# Side-chain recognition between a minibinder and an AB hydrolase-1 domain

The target is an AB hydrolase-1 domain-containing protein from Bacteroidota, possibly represented here by a single domain. Its site comprises a β-strand, neighboring helices and several loops, and its partner is an 87-residue minibinder.

Target sequence: MLQVHKNNQPIYLVGHSLGGPLIAQMALDYPELIDGLIMVAPSIAPELEPNEWFRAPLATPFLKWIMPRSLRASNDEIYKLKPQLEALLPRWKDIRTPVIVIQGGKDSLVHPGNADFAKRMMTNTTVEIVFVESMDHFVPWSNPELIRKAILKMIMP

Starting binder: GPDDRVRRIIFLFEVFLDDDARRRRRRRRDRDRRRRRDDRERELVAQQVDIKDGEDRDDVDDALLRPFREGSRLYERLLREARRRRR

This is the structural model for those sequences.
């Protein structure tokens, strides 16, 4: 019954690019702890994304605690993206937290259709799409104010 | 207890490996060159920001933007890499 005492430390996850599928897995693995997701140019649709290698982030003690189980069980630092995305396909409907997706129309590294994928697949929660036609992939550095506004909307409705 | 609420925001940003890490990885992989994925690994970094109830709005705004400012050298590398990929 941790939710009875959780109200003093809400947790929100912001995932850029590869961070998108990871924060989704975290919310699925720890639904009692995660209160909202902000996906920034997320690389989440297996049909839209190349099968590339990636590294899990260096974990603080807290990150080690909430890291997806599939990534915590191995000391290998390198994983294939597409199998991770395919494993998520049946689970997207189980996301229950509010979600905001920020996507640029000029993103050449992650397909802009990932925003539509997020809206289509997360059917059991609210998904807000913030789409900017002229914006590229590097939102955290080119348009960080959009992320700040999304965070404020999520934590201060 | 009372309203001691602290909102925790966890950021996971994608970055590229720096040039030193790539050089060290290439040297370790020289014995196994045929199977390596040389200079194109995707990597995430993480940061955390805590926001207390009642905190001044300017302090909240600064705290939420700090992760992006502290990554400015990473941003310059990412921008150069993206330009090479797009030509």
């Amino acid at each position: 019954m941790l939710q009875v005492h959780k109200n003093n430390q809400p947790i929100y996850l912001v995932g850029h690019s590869l961070g998108g599928p990871l924060i989704a897995q975290m919310a699925l693995d720890y639904p009692e702890l995660i209160d909202g997701l902000i996906m920034v140019a997320p690389s989440i649709a297996p049909e839209l994304e190349p099968n590339e290698w990636f590294r899990a982030p260096l974990a603080t003690p807290f990150l080690k605690w909430i890291m997806p189980r599939s990534l915590r069980a191995s000391n290998d630092e390198i994983y294939k993206l597409k199998p991770q995305l395919e494993a998520l396909l049946p689970r997207w409907k189980d996301i229950r937290t509010p979600v905001i997706v920020i996507q640029g129309g000029k993103d050449s590294l992650v397909h802009p259709g990932n925003a539509d994928f997020a809206k289509r697949m997360m059917t059991n929660t609210t998904v807000e799409i913030v789409f900017v036609e002229s914006m590229d992939h590097f939102v955290p550095w080119s348009n960080p104010e959009l992320i700040r506004k999304a965070i404020l909307k999520m934590i201060m409705p | 207890g009372p309203d001691d609420r602290v909102r925790r925001i966890i950021f996971l940003f994608e970055v590229f490996l720096d040039d030193d890490a790539r050089r060290r990885r290439r040297r370790r992989r020289d014995r196994d060159r045929r199977r390596r994925r040389d200079d194109r690994e995707r990597e995430l970094v993480a940061q955390q920001v805590d926001i207390k109830d009642g905190e001044d709005r300017d302090d909240v705004d600064d705290a939420l933007l700090r992760p992006f400012r502290e990554g400015s050298r990473l941003y310059e590398r990412l921008l150069r890499e993206a330009r090479r990929r797009r030509r």

All structures and binding effects described here are computed, not measured. The binder's first strand pairs with target residues Tyr12 to His16, with its second strand and third helix lying against the flanking surfaces. Every replacement is made in the binder, and each design is compared with the template, the best design so far, which changes only when a design surpasses it.

## 1. Glu14Asp and Tyr75Phe

The Glu14Asp, Tyr75Phe variant is predicted to reduce binding. The shorter aspartate keeps a hydrogen bond to target Ser17 but loses those to His16 and the Leu18 backbone. Phe75 leaves target Phe138 and Trp141, so either replacement could be responsible.

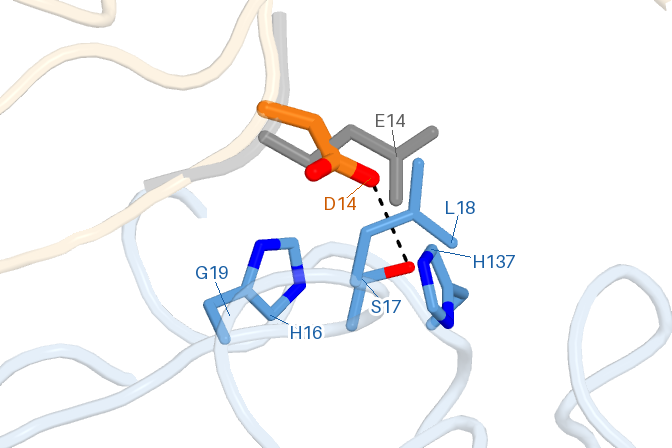
Glu14Asp near target His16, Ser17 and Leu18, with the old side chain gray, the new one orange and target residues blue. Each close-up shows one of several predicted models, with close polar atoms joined by dashes; the discussion ignores those that don't recur across predictions.

## 2. Ile10Arg and Glu14Asp

The binder is changed by Ile10Arg and Glu14Asp, and severe impairment is predicted. Arg10 retains the strand pairing and adds a hydrogen bond to target Thr60, but places a charge beside nonpolar Leu13 and Phe62. This probably compounds the hydrogen bonds again lost by Asp14.

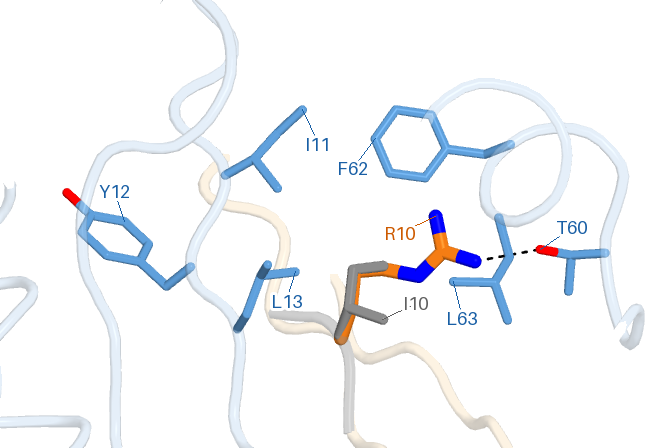
Ile10Arg with target Leu13, Thr60 and Phe62.

## 3. Ile10Val and Leu17Trp

With Ile10Val and Leu17Trp, predicted binding persists unchanged. Valine, also suited to strands, keeps the backbone pairing and touches target Leu13 but no longer Phe62, apparently an affordable loss. Neither residue at binder position 17 makes lasting contact.

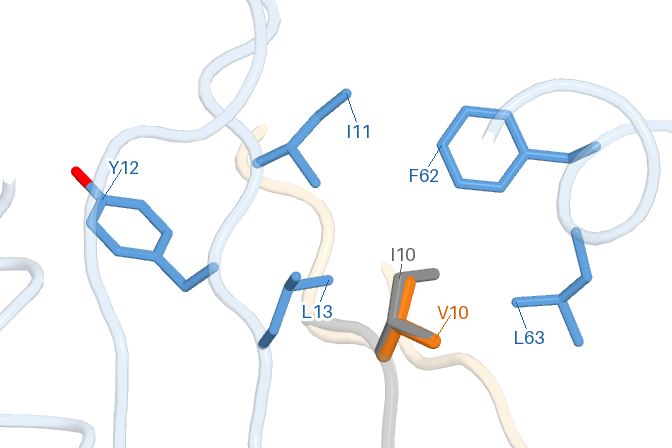
Ile10Val with target Leu13 and Phe62.

## 4. Arg7Ile and Arg25Tyr

The computed verdict on Arg7Ile with Arg25Tyr is inconsequential. Ile7 preserves contact with target Pro10, Tyr12 and Ile155, giving up a hydrogen bond to the Ile155 backbone. Tyr25 removes a like charge near target Arg55 and meets Glu52 and Leu109. Gains and losses may cancel.

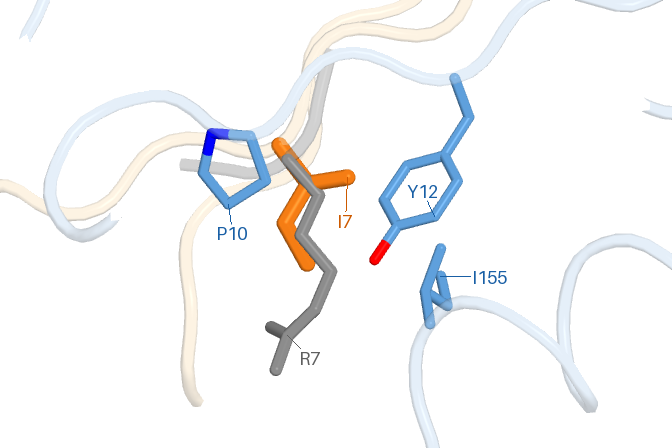
Arg7Ile with target Pro10, Tyr12 and Ile155.

## 5. Arg7Ile and Leu12Phe

Carrying Arg7Ile and Leu12Phe, the binder is expected to bind as strongly as the template. Ile7 behaves as before. Phe12 keeps leucine's contacts with target Leu22, Ile23 and Met26 and extends to Pro57 and Leu63, while binder Leu44 loses Leu22. This hydrophobic patch seems to accommodate a ring without rewarding it.

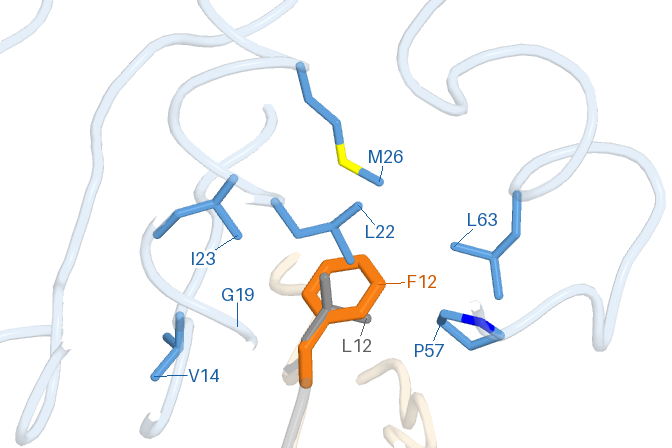
Leu12Phe with target Leu22, Ile23, Met26, Pro57 and Leu63.

## 6. Ile10Tyr and Ala82Ser

The Ile10Tyr, Ala82Ser mutant is classed as neutral for predicted affinity. Tyr10 adds target Ile11 and Leu63 to isoleucine's nonpolar partners, whereas Ser82, in the third helix, loses alanine's contact with target Phe138.

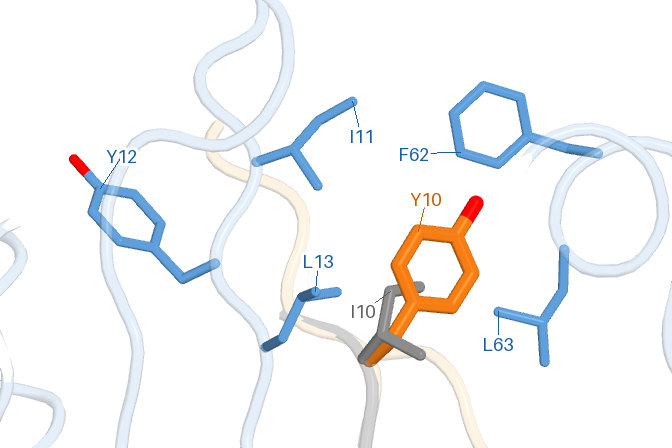
Ile10Tyr with target Ile11, Leu13, Phe62 and Leu63.

## 7. Val6Gln and Arg85Met

Val6Gln with Arg85Met reduces modelled binding sharply. Val6 pairs through its backbone with target Asn8, whereas Gln6 only grazes that loop. Met85 loses arginine's already marginal contact with target Leu109. Fraying of the strand's end is plausible, though the replacements are not separated.

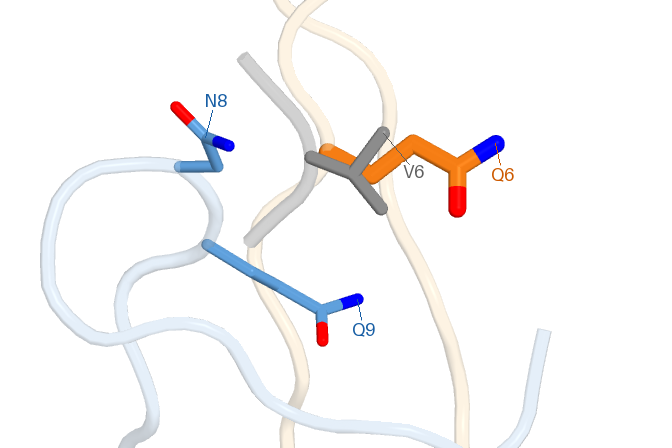
Val6Gln with target Asn8 and Gln9.

## 8. Arg8Met and Phe11Val

Arg8Met and Phe11Val are followed by a predicted impairment. Met8 keeps the strand pairing and its contact with target Phe62, adding Gln9 and Ile11. Val11 still touches target Val14 but cannot reach Ile151, suggesting that the ring's bridge from strand to helix matters.

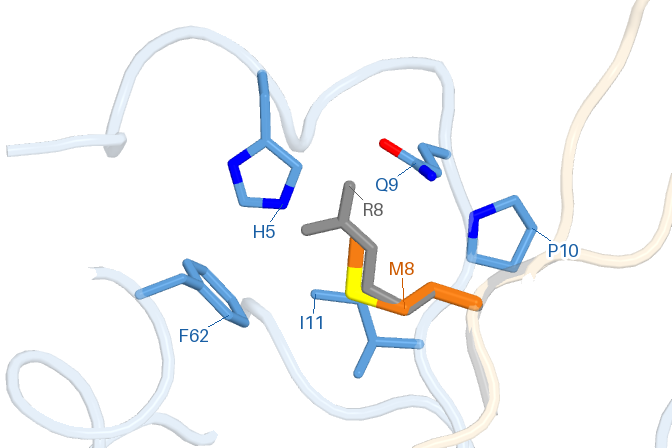
Arg8Met with target Gln9, Ile11 and Phe62.

## 9. Arg7Glu and Leu44Pro

With Arg7Glu and Leu44Pro, computed binding deteriorates greatly. Glu7 loses target Pro10 and the hydrogen bond to Ile155. Pro44 abandons leucine's contacts with target Leu18, Gly19, Leu22 and Pro57 and, lacking a backbone NH, probably distorts the second strand. The binder shifts, and its Glu14 loses hydrogen bonds to target Ser17 and Leu18.

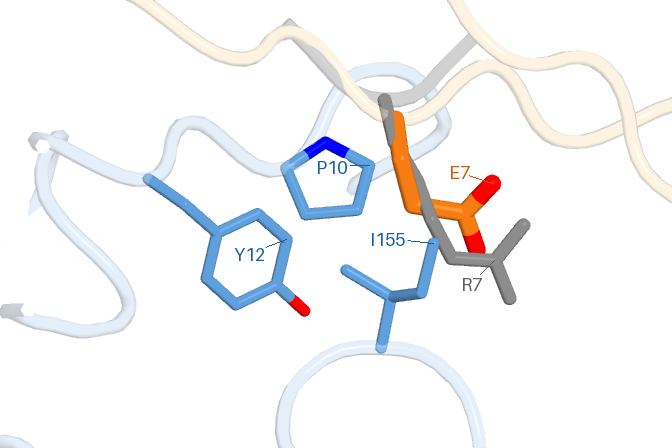
Arg7Glu with target Pro10, Tyr12 and Ile155.

## 10. Glu14Ile and Arg29Tyr

Glu14Ile with Arg29Tyr is predicted to be detrimental. Ile14 rests against target Leu18 but forms none of glutamate's hydrogen bonds. Tyr29 loses only a glancing contact with target Ile78. Together with the aspartate designs, this suggests that position 14 needs both polarity and reach.

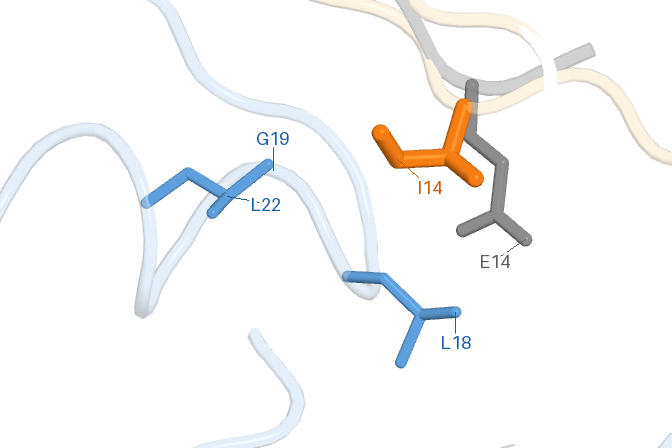
Glu14Ile with target Leu18, Gly19 and Leu22, the old binder laid onto the new pose.

## 11. Ile10Trp and Arg57Lys

The Ile10Trp, Arg57Lys binder is expected to bind far more weakly than the template. Trp10 keeps isoleucine's contacts and adds target Leu63, while Lys57 no longer brings a like charge near target Arg148. These contacts do not explain the drop, although tryptophan may be too bulky.

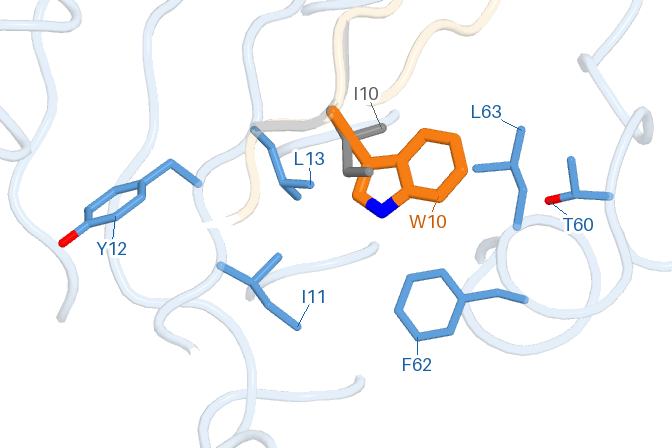
Ile10Trp with target Leu13, Phe62 and Leu63.

## 12. Leu17Glu and Arg42His

Leu17Glu with Arg42His is classed as affinity-neutral in the model. Binder position 17 again stays clear of the target. His42 trades arginine's salt bridge with target Glu52 for a hydrogen bond and loses the bond to Ser17. New backbone pairing with target Trp53 perhaps compensates.

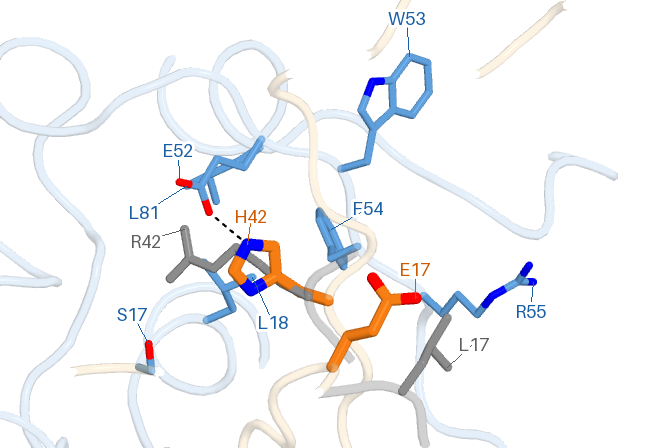
Arg42His and Leu17Glu, with target Ser17, Glu52, Trp53 and Arg55.

## 13. Val60Ala and Leu65Gln

The Val60Ala, Leu65Gln variant improves predicted binding. In the third helix, Val60 only brushes target Leu152, whereas Ala60 meets Met156. Gln65 keeps target Arg148 but releases Pro144. Binder Arg57 now touches target Leu152 and hydrogen-bonds to the Met156 backbone, so the helix may sit more snugly. Neither replacement is tested alone, and both enter the new template.

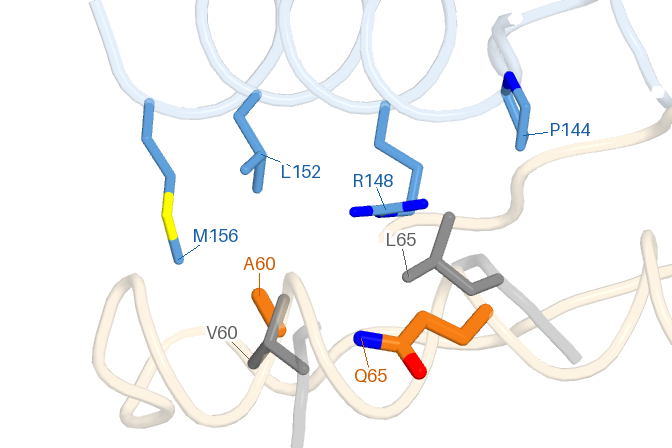
Leu65Gln and Val60Ala with target Pro144, Arg148, Leu152 and Met156.

## 14. Pro67His and Tyr75Phe

The binder is changed by Pro67His and Tyr75Phe, with no net effect predicted. Position 67 makes no lasting contact either way. Phe75 touches target Trp141, which Tyr75 does not steadily do in this template, so the hydroxyl appears dispensable here.

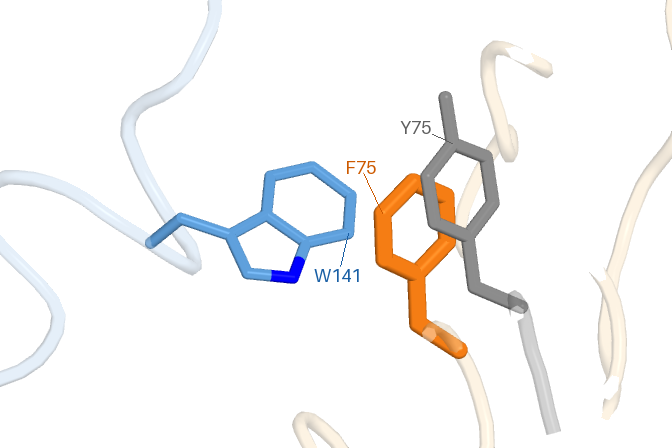
Tyr75Phe with target Trp141.

## 15. Phe16Tyr and Arg25Tyr

With Phe16Tyr and Arg25Tyr, modelled binding holds steady. Tyr16 retains target Leu109, His137 and Phe138 and adds a hydrogen bond to His137. Tyr25 reaches target Pro50 and Glu52, where arginine had no stable partner. Binder Glu41 and Arg42 lose their bonds to target Arg55, possibly offsetting these gains.

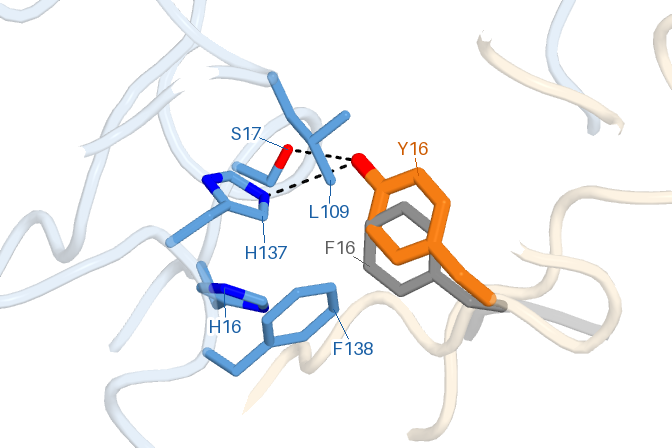
Phe16Tyr with target Leu109, His137 and Phe138.

## 16. Ile10Phe and Leu44Met

Ile10Phe with Leu44Met is computed to be inconsequential. Phe10 keeps isoleucine's partners and adds target Ile11. Met44 retains target Leu18, Leu22 and Pro57, losing Gly19. Both surfaces seem tolerant of these nonpolar exchanges.

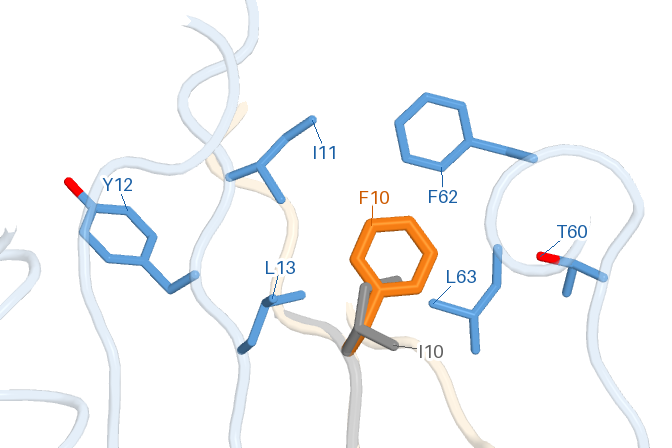
Ile10Phe with target Ile11, Leu13, Phe62 and Leu63.

## 17. Arg25Tyr and Ser72Arg

The Arg25Tyr, Ser72Arg binder is expected to bind more strongly than the template. Tyr25 gains contact with target Leu109. Ser72 hydrogen-bonds to target Trp141, whereas the longer Arg72 both lies against that residue and bonds to its backbone. Earlier Arg25Tyr designs are neutral, which points toward Arg72 without isolating it. Both replacements are carried forward.

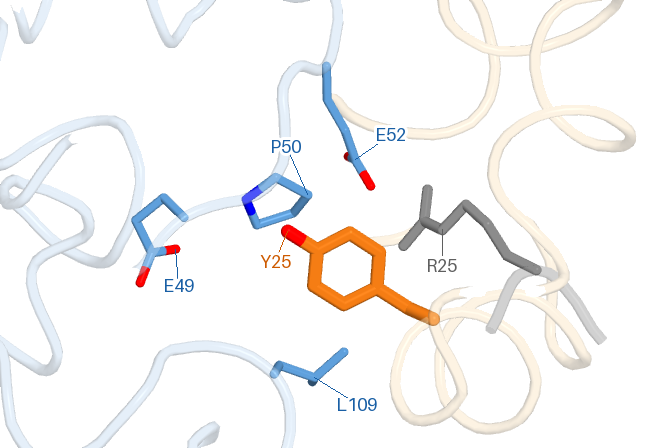
Arg25Tyr with target Glu52 and Leu109, the old binder laid onto the new pose.

## 18. Ile10Arg and Tyr75Phe

The Ile10Arg, Tyr75Phe mutant is classed as reducing predicted affinity. Arg10 leaves target Phe62 for Ile66, bonding to its backbone, and again puts charge in nonpolar surroundings. Phe75 loses target Trp141, as do binder Phe13 and the backbone-directed hydrogen bond of binder Arg72. Both replacements may contribute.

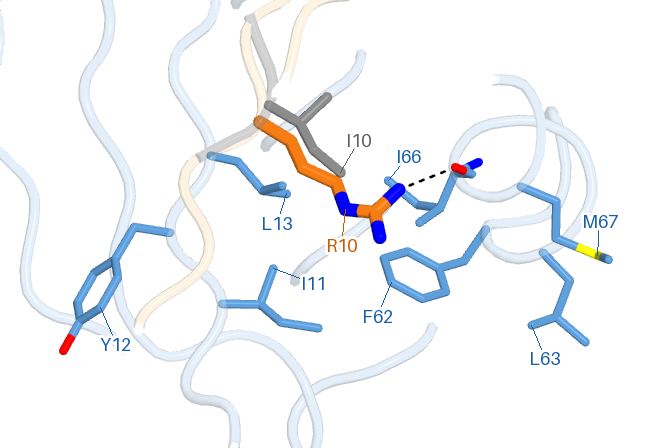
Ile10Arg with target Leu13, Phe62 and Ile66.

## What the target favors

Design 17 is the best overall and is predicted to bind better than the starting binder, with a confidently modelled interface. It carries Arg25Tyr, Val60Ala, Leu65Gln and Ser72Arg.

Final binder: GPDDRVRRIIFLFEVFLDDDARRRYRRRRDRDRRRRRDDRERELVAQQVDIKDGEDRDDADDALQRPFREGRRLYERLLREARRRRR

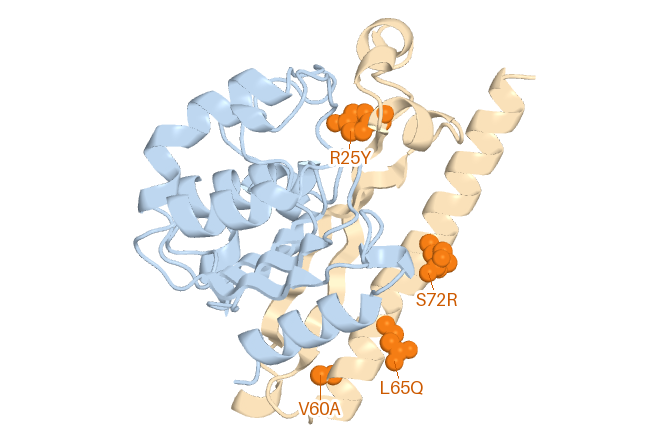
The final complex, with the target pale blue, the binder pale orange and side chains differing from the start as orange spheres.

The predictions favor an intact first strand, paired through binder positions 8, 10 and 12 with target Pro10 to His16. They favor a largely nonpolar residue no bigger than tyrosine at 10, phenylalanine at 11, leucine or phenylalanine at 12, and glutamate at 14 for the target's Ser17 loop. An aromatic ring suits position 16, and leucine or methionine suits 44.

In the third helix, the preferred combination has Ala60 near target Met156, Gln65 beside target Arg148, and Arg72 against target Trp141, accompanied by Tyr25 from the first helix. Binder Asp61, Leu64 and Phe68, never varied, supply a salt bridge to target Arg148 and nonpolar contact along its helix.

The predictions discourage arginine or tryptophan at 10, aspartate or isoleucine at 14, valine at 11, glutamine at 6 and proline at 44, although each appears only alongside a second replacement. Added contacts alone often leave predicted binding unchanged.